Student: A phenylalanine in the last helix of the target, a bacterial BrnT family toxin, offers its ring to our 91-residue minibinder.

The target sequence is: MEFTWTNSKRRSNRAKHGLDFADAEQVFAGPTLTREDARVDYDEQRFNTTGLLGVQVVVITHTESEDCIHVISMRKAEPHEIEGFFSYL

The starting binder is: MEFYLNIFGQLLEGFVEGDPEERKEIIKNLSLFTKKVARVVVGKEVEVDEEELARFIERLAKEVRENPGEDPRAMHRKKFDELLEKFVYNQ

Modelled complex:
């Protein structure tokens, strides 16, 4: 599984959320809950993956292809997302 | 059970090393985690008082800090069993 992102999105995400896309692989290596974003139009399939980065529950927005996860954003999970994640485990 | 033990160990070590803000967040996560483990292990919903859990985890963290040479996996397993006894089996 390969992880990709644009450098501009990586920099803006770090500035805005304090999280680095380079850590996404660690999150996907552990327990995760992935949901398709139903708002996605015909041109792009997006997913939201909730998982653990160390002790922090985070949500990663991404697209997928055969062997690649393209990271779009990475943020701290909201309380209801944390609750859902642990309930799902 | 190794899956849940790994998560517990990660959260406990984070609590040992964390600042007060991180510790508060970890207690909230451990409360949710403990409720999930109860559903898996005993098939029922349990109540977890966060203040009681915080005092309990603070005691475990103190013991971890006082025994730095102990095998981390054995220590995590022992402390996880203590959590289960207090918050899951004795409900």
């Amino acid at each position: 599984m390969e992880f990709t992102w644009t450098n501009s999105k990586r920099r803006s995400n770090r500035a805005k959320h304090g999280l680095d896309f380079a850590d996404a692989e660690q999150v996907f290596a552990g327990p995760t809950l992935t949901r398709e974003d139903a708002r996605v139009d015909y041109d792009e399939q997006r997913f939201n993956t909730t998982g653990l980065l160390g002790v922090q529950v985070v949500v990663i927005t991404h697209t997928e292809s055969e062997d690649c996860i393209h990271v779009i954003s990475m943020r701290k999970a909201e309380p209801h997302e944390i609750e859902g994640f642990f309930s799902y485990l | 059970m190794e899956f849940y033990l790994n998560i517990f160990g990660q959260l406990l070590e984070g609590f040992v090393e964390g600042d007060p803000e991180e510790r508060k967040e970890i207690i909230k996560n451990l409360s949710l985690f403990t409720k999930k483990v109860a559903r898996v292990v005993v098939g029922k919903e349990v109540e977890v008082d966060e203040e009681e859990l915080a005092r309990f985890i603070e005691r475990l963290a103190k013991e971890v800090r006082e025994n730095p040479g102990e095998d981390p996996r054995a220590m995590h397993r022992k402390k996880f069993d203590e959590l289960l006894e207090k918050f899951v089996y004795n409900q």

How do they meet?

Tutor: That ring is the target's Phe86, and the binder's second helix lies against it. The binder's first helix touches target residues Pro31, Gly54, Val55 and Leu89. Every structure and outcome here is a computed prediction, not a laboratory measurement.

Student: The first step is K28Y. The binder's Lys28, in helix 2, has no lasting contact with the target. Does predicted binding drop?

Tutor: No, it climbs, and this variant becomes the current lead. Tyr28 rests against the target's Ile82 and hydrogen-bonds to Glu83. Tyrosine probably suits this spot by offering a ring to the nonpolar neighbor and a hydroxyl to the acidic one.

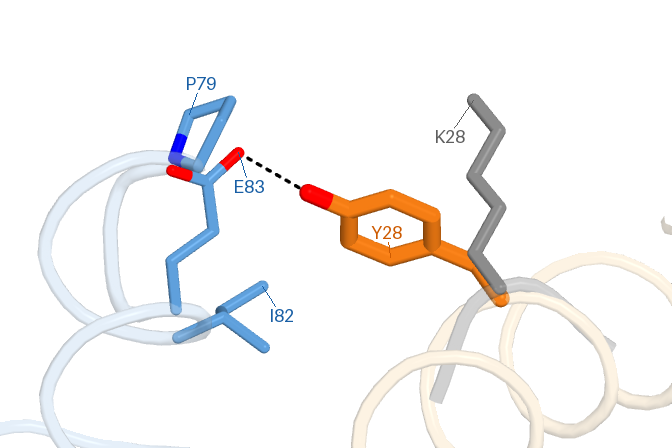
K28Y is shown near Pro79, Ile82 and Glu83, with the old side chain gray, the new one orange and target residues blue. Each close-up shows one of several predicted models, with close polar atoms joined by dashes; the text goes by what most predictions agree on, which may be fewer bonds.

Student: The binder's Glu22, also in helix 2, makes no steady contact. Is E22T expected to increase affinity?

Tutor: Yes, a large increase is expected, and the replacement is kept. Thr22 only grazes the target's Val55, which hardly explains so much. Removing a charge beside that nonpolar residue may help.

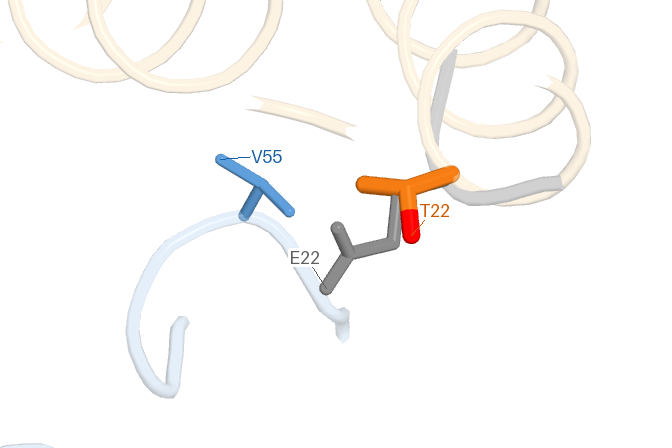
E22T is shown with the target's Val55.

Student: Pro72, in binder helix 4, does not engage the target. Would P72R make modelled binding worse or better?

Tutor: Neither, so the current lead stays. Arg72 finds no partner on the target either, which likely explains the tie.

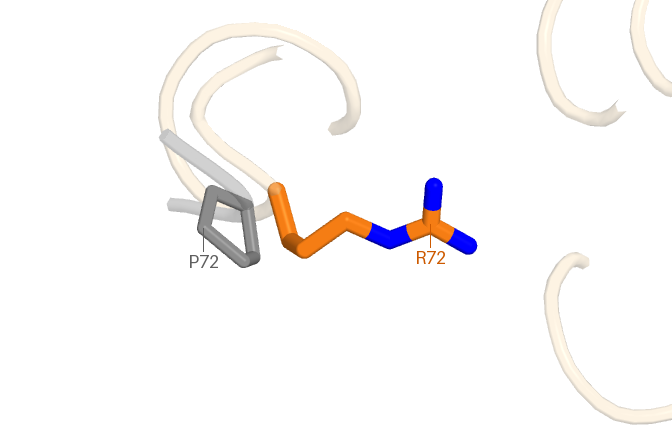
P72R is shown with no target residue close enough to draw.

Student: Glu25, in binder helix 2, brushes the target's Val55, Gln56 and Val57. Does E25D gain or lose predicted affinity?

Tutor: Neither; it is about unchanged, and Glu25 stays. The shorter aspartate loses those faint contacts, suggesting they contribute little.

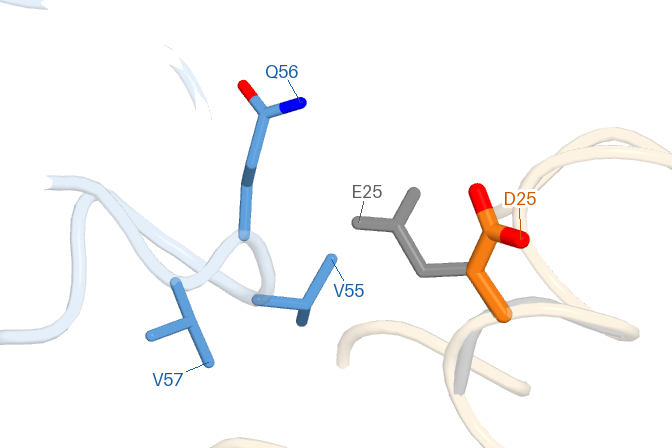
E25D is shown beside the target's Val55, Gln56 and Val57.

Student: Lys36, in binder helix 2, lies against the target's Phe86, Ser87 and Leu89, and hydrogen-bonds to the backbone of Ser87 and Leu89. How does K36R rank against the current lead?

Tutor: Far below it in predicted binding, so lysine stays. Arg36 keeps the hydrogen bonds and the packing with Phe86 and Ser87, but no longer packs against Leu89. The charge is the same, so its broader, flatter tip may simply fit the target's chain end poorly.

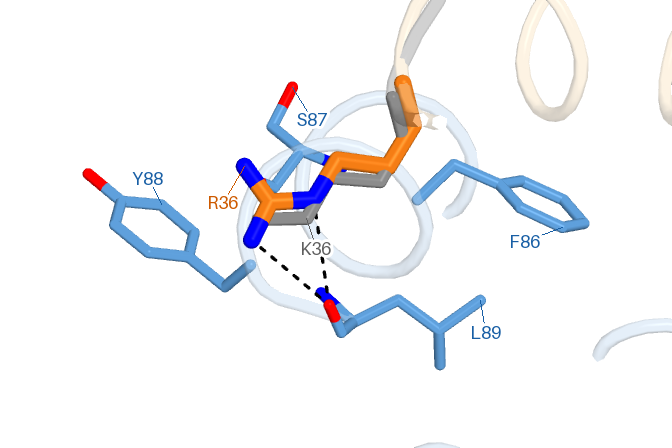
K36R is shown with the target's Phe86, Ser87, Tyr88 and Leu89.

Student: Leu32, on the same binder helix, touches the target's Ile82, Glu83 and Phe86. If L32I were made, would binding suffer?

Tutor: Yes, it is predicted to suffer greatly, and leucine is retained. Ile32 still meets Glu83 and Phe86 but loses Ile82. Isoleucine branches closer to the backbone, which probably keeps it from covering the same patch and may suit the helix less well.

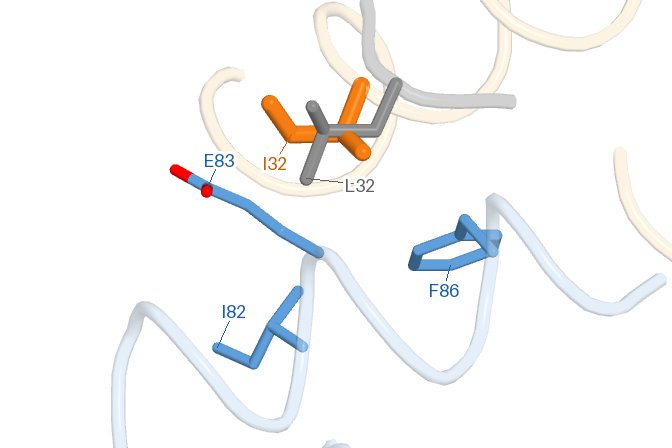
L32I is shown against the target's Ile82, Glu83 and Phe86.

Student: Asn29, in binder helix 2, hydrogen-bonds to the backbone of the target's Val55 and touches Phe86. Judge N29Y: does computed binding drop?

Tutor: Yes, it drops sharply, so the replacement is discarded. Tyr29 contacts the target's Val57, Ile82 and Phe86, but the backbone bond is gone. The binder's Tyr28 and Leu32 both lose Ile82, while its Ile7 gains the target's Leu89 and its Gln10 gains Leu52. The new packing apparently cannot repay a lost hydrogen bond and disturbed neighbors.

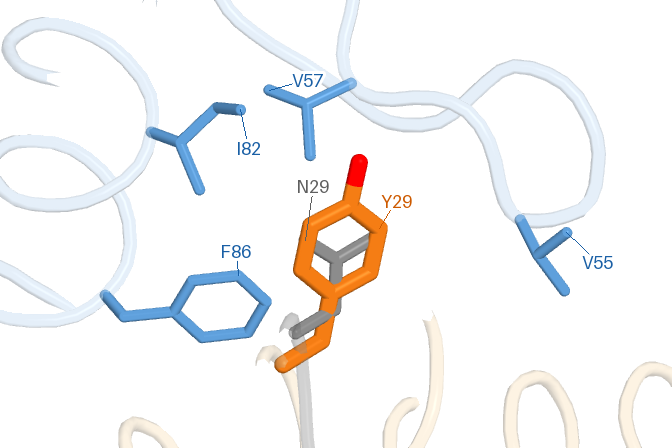
N29Y is shown among the target's Val55, Val57, Ile82 and Phe86.

Student: Asn90, in binder helix 4, has no stable target contact. Is N90S expected to increase affinity?

Tutor: No; essentially no change is expected, and the current lead stands. Ser90 makes no stable contact either, so this position seems to lie outside the interface.

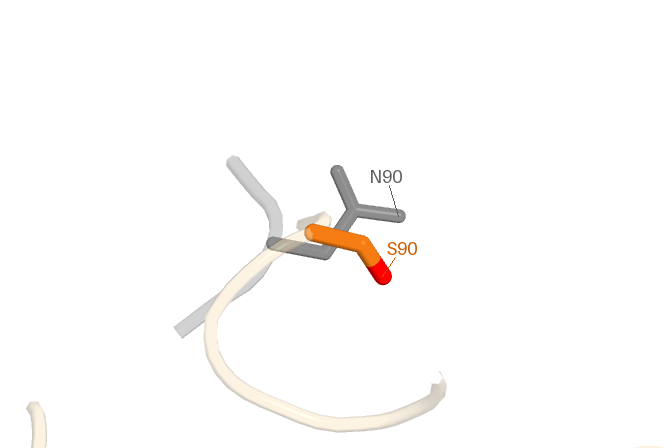
N90S is shown with no target residue near enough to appear.

Student: The binder's Tyr28 touches the target's Ile82 and bonds to Glu83. Hypothetically, would Y28R make binding worse or better?

Tutor: Worse, by prediction, so tyrosine stays. Arg28 holds neither contact, although the binder's Ile7 picks up the target's Leu89. Neither lysine nor arginine settles against Glu83, suggesting that the ring and hydroxyl serve better here than a flexible positive side chain.

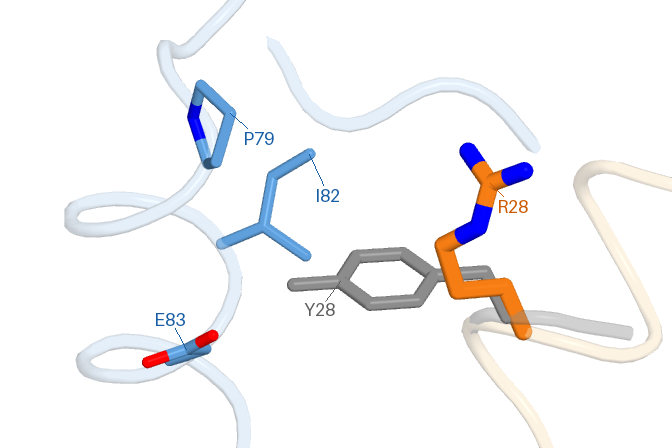
Y28R is shown near the target's Pro79, Ile82 and Glu83.

Student: Phe33, in binder helix 2, leans on the target's Phe86. Tell me whether F33T gains or loses affinity.

Tutor: It loses a great deal of predicted affinity and is set aside. The variant has no reliably modelled placement on the target, so its contacts cannot be read. Presumably threonine is too small and polar to replace ring-against-ring packing.

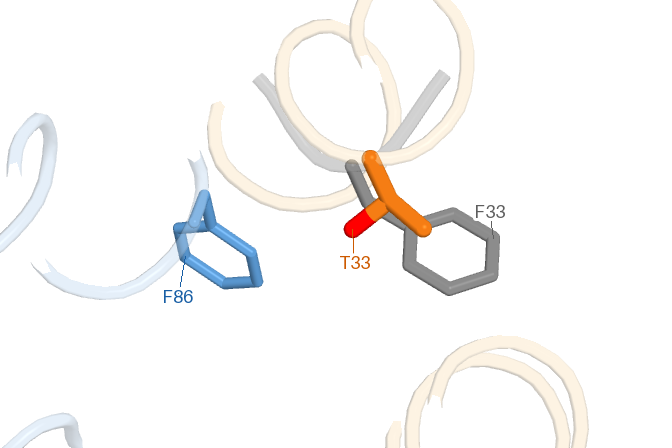
F33T is shown with the target's Phe86.

Student: Back to the binder's Asn29, which bonds to the target's Val55 backbone and touches Phe86. Where should N29D rank against the current lead?

Tutor: Far below it in expected binding, so Asn29 remains. No trustworthy bound arrangement emerges. Aspartate has nearly the same shape, but is charged and lacks the amide's hydrogen-bond donor. Together with N29Y, this suggests that the Val55 backbone needs a precisely placed donor.

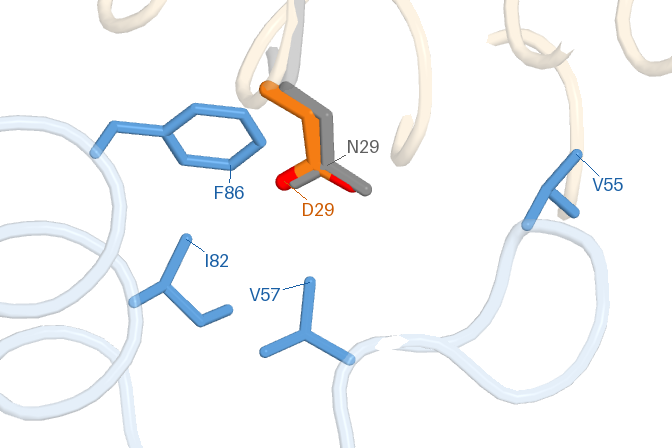
N29D is shown among the target's Val55, Val57, Ile82 and Phe86.

Student: Tyr4, in binder helix 1, lies against the target's Leu89 and hydrogen-bonds to its backbone. If Y4F were made, would binding suffer?

Tutor: Yes, modelled binding would suffer badly, and Tyr4 is kept. The binder's position becomes too uncertain to describe contacts. Phenylalanine lacks only the hydroxyl, which points to that hydrogen bond as an anchor.

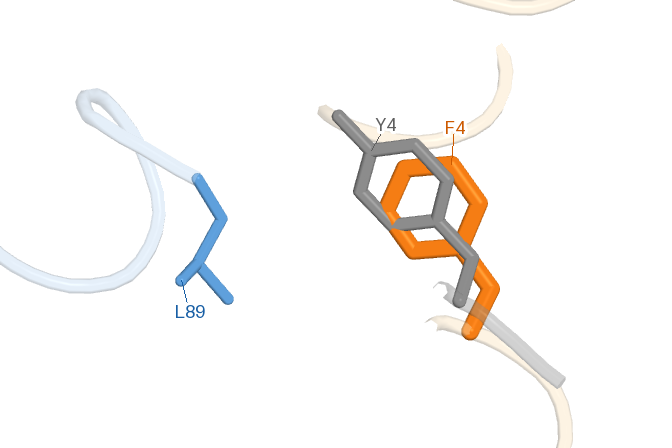
Y4F is shown beside the target's Leu89.

Student: Its neighbor in the binder, Phe3, contacts the target's Pro31 and Leu89. Judge F3M: does predicted binding drop?

Tutor: No, it climbs, and F3M joins K28Y and E22T in the current lead. Met3 keeps the same partners, and the binder's Ile7 now reaches the target's Leu52. Flexible methionine may let helix 1 settle more snugly on this nonpolar surface.

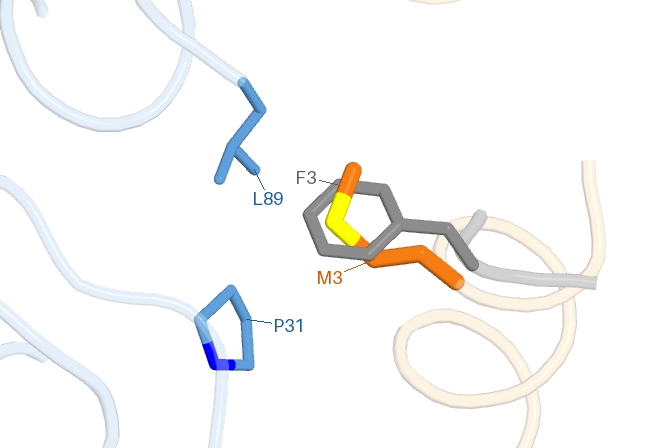
F3M is shown with the target's Pro31 and Leu89.

Student: Ile7, in binder helix 1, now touches the target's Pro31 and Leu52. Is I7V expected to increase affinity?

Tutor: No; little change is expected, so Ile7 stays. The smaller valine keeps Leu52 and gives up Pro31, a contact that appears dispensable at this position.

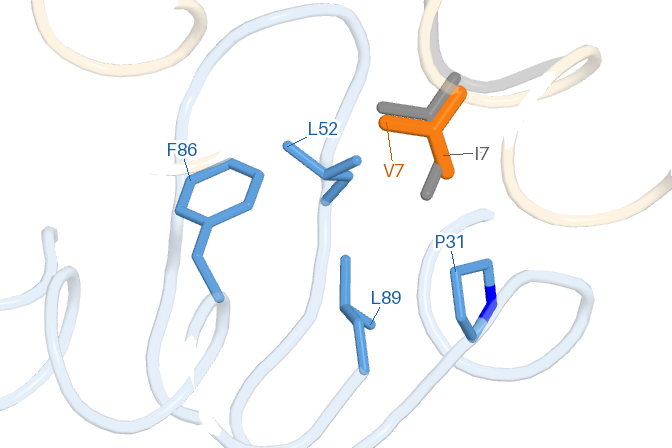
I7V is shown amid the target's Pro31, Leu52, Phe86 and Leu89.

Student: In the current lead, the binder's Glu25 only skims the target's Gln56. Would E25H make computed binding worse or better?

Tutor: Neither, and it is not carried forward. His25 lightly brushes the target's Val55, Gln56, Val57 and Ile82, probably too loosely to matter.

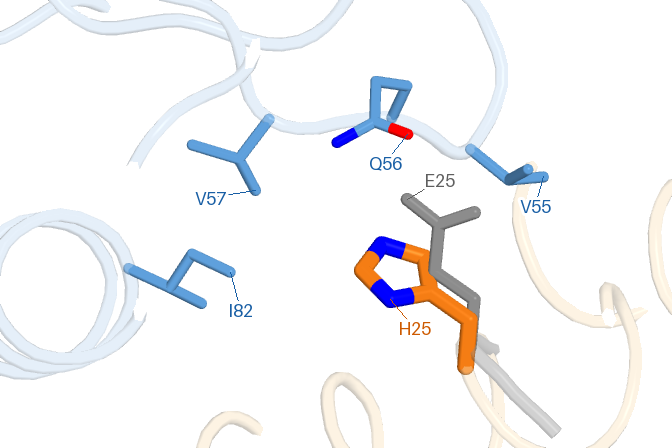
E25H is shown near the target's Val55, Gln56, Val57 and Ile82.

Student: Gln10, in binder helix 1, sits against the target's Gly54 and hydrogen-bonds to its backbone. Does Q10R gain or lose affinity?

Tutor: Neither; predicted affinity holds steady, and Gln10 stays. Arg10 reproduces both the packing and the bond, so either long hydrogen-bond donor seems to serve.

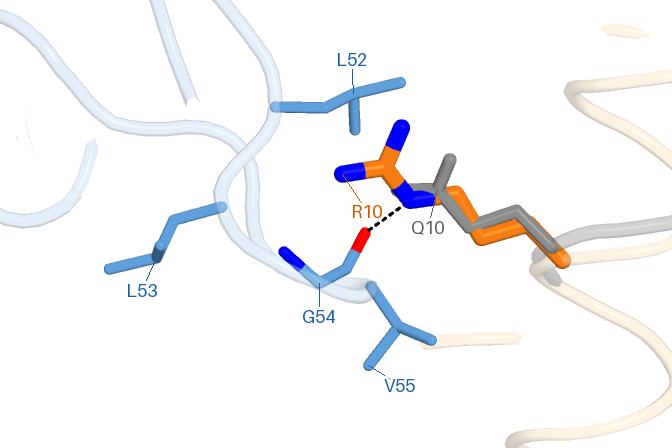
Q10R is shown beside the target's Leu52, Leu53, Gly54 and Val55.

Student: The binder's Glu25 still just grazes the target's Gln56. With Met3 now present, how does E25D rank against the current lead?

Tutor: Level with it in predicted binding, so glutamate stays. Asp25 again has no lasting contact, consistent with a tolerant position at the rim of the interface.

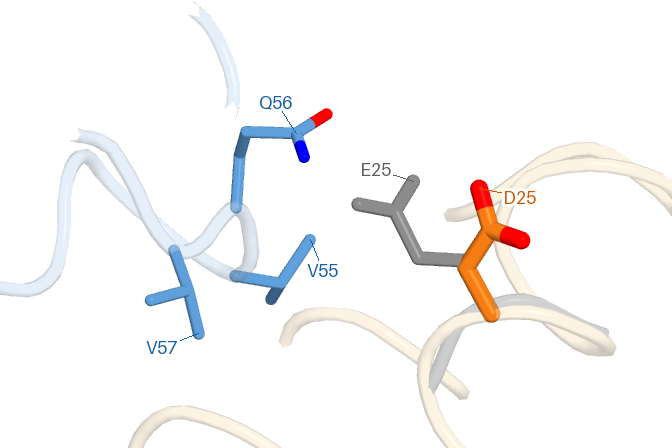
E25D is shown in the Met3 binder with the target's Val55, Gln56 and Val57.

Student: Which design ranks best overall?

Tutor: The one carrying F3M, E22T and K28Y. It is predicted to bind far better than the start, and its interface is modelled with confidence.

Its sequence is: MEMYLNIFGQLLEGFVEGDPETRKEIIYNLSLFTKKVARVVVGKEVEVDEEELARFIERLAKEVRENPGEDPRAMHRKKFDELLEKFVYNQ

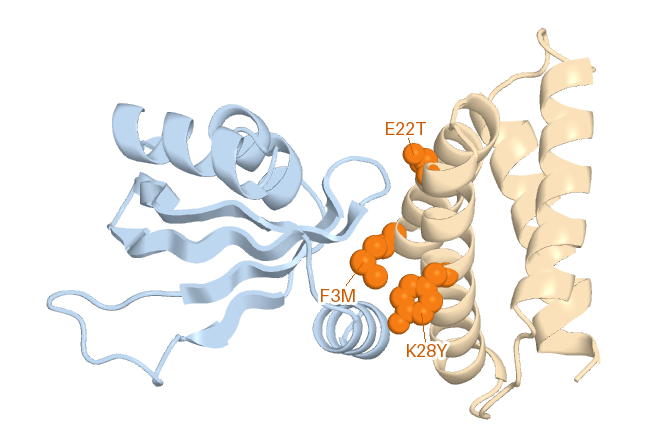
The whole final complex is shown with the target pale blue, the binder pale orange and the side chains that differ from the start as orange spheres.

Student: So what does this target want from a binder?

Tutor: The predictions favor close packing around the target's Phe86, supplied by the binder's Leu32 and Phe33, together with hydrogen bonds to exposed target backbone. Those run from the binder's Asn29 amide to Val55, its Tyr4 hydroxyl to Leu89, and its Lys36 amine to Ser87 and Leu89. They also favor tyrosine at binder position 28, facing Ile82 and Glu83, methionine at 3, facing Pro31 and Leu89, and threonine over glutamate at 22, for less clear reasons.

There is latitude at binder position 7, for isoleucine or valine, and at 10, for glutamine or arginine, while the replacements tried at 25, 72 and 90 make little difference. The predictions argue against a long positive side chain at 28, a bulky ring or an acid at 29, and a small polar residue at 33. They also warn against trusting look-alikes in the core of this interface, since K36R, L32I and Y4F each carry a large computed cost.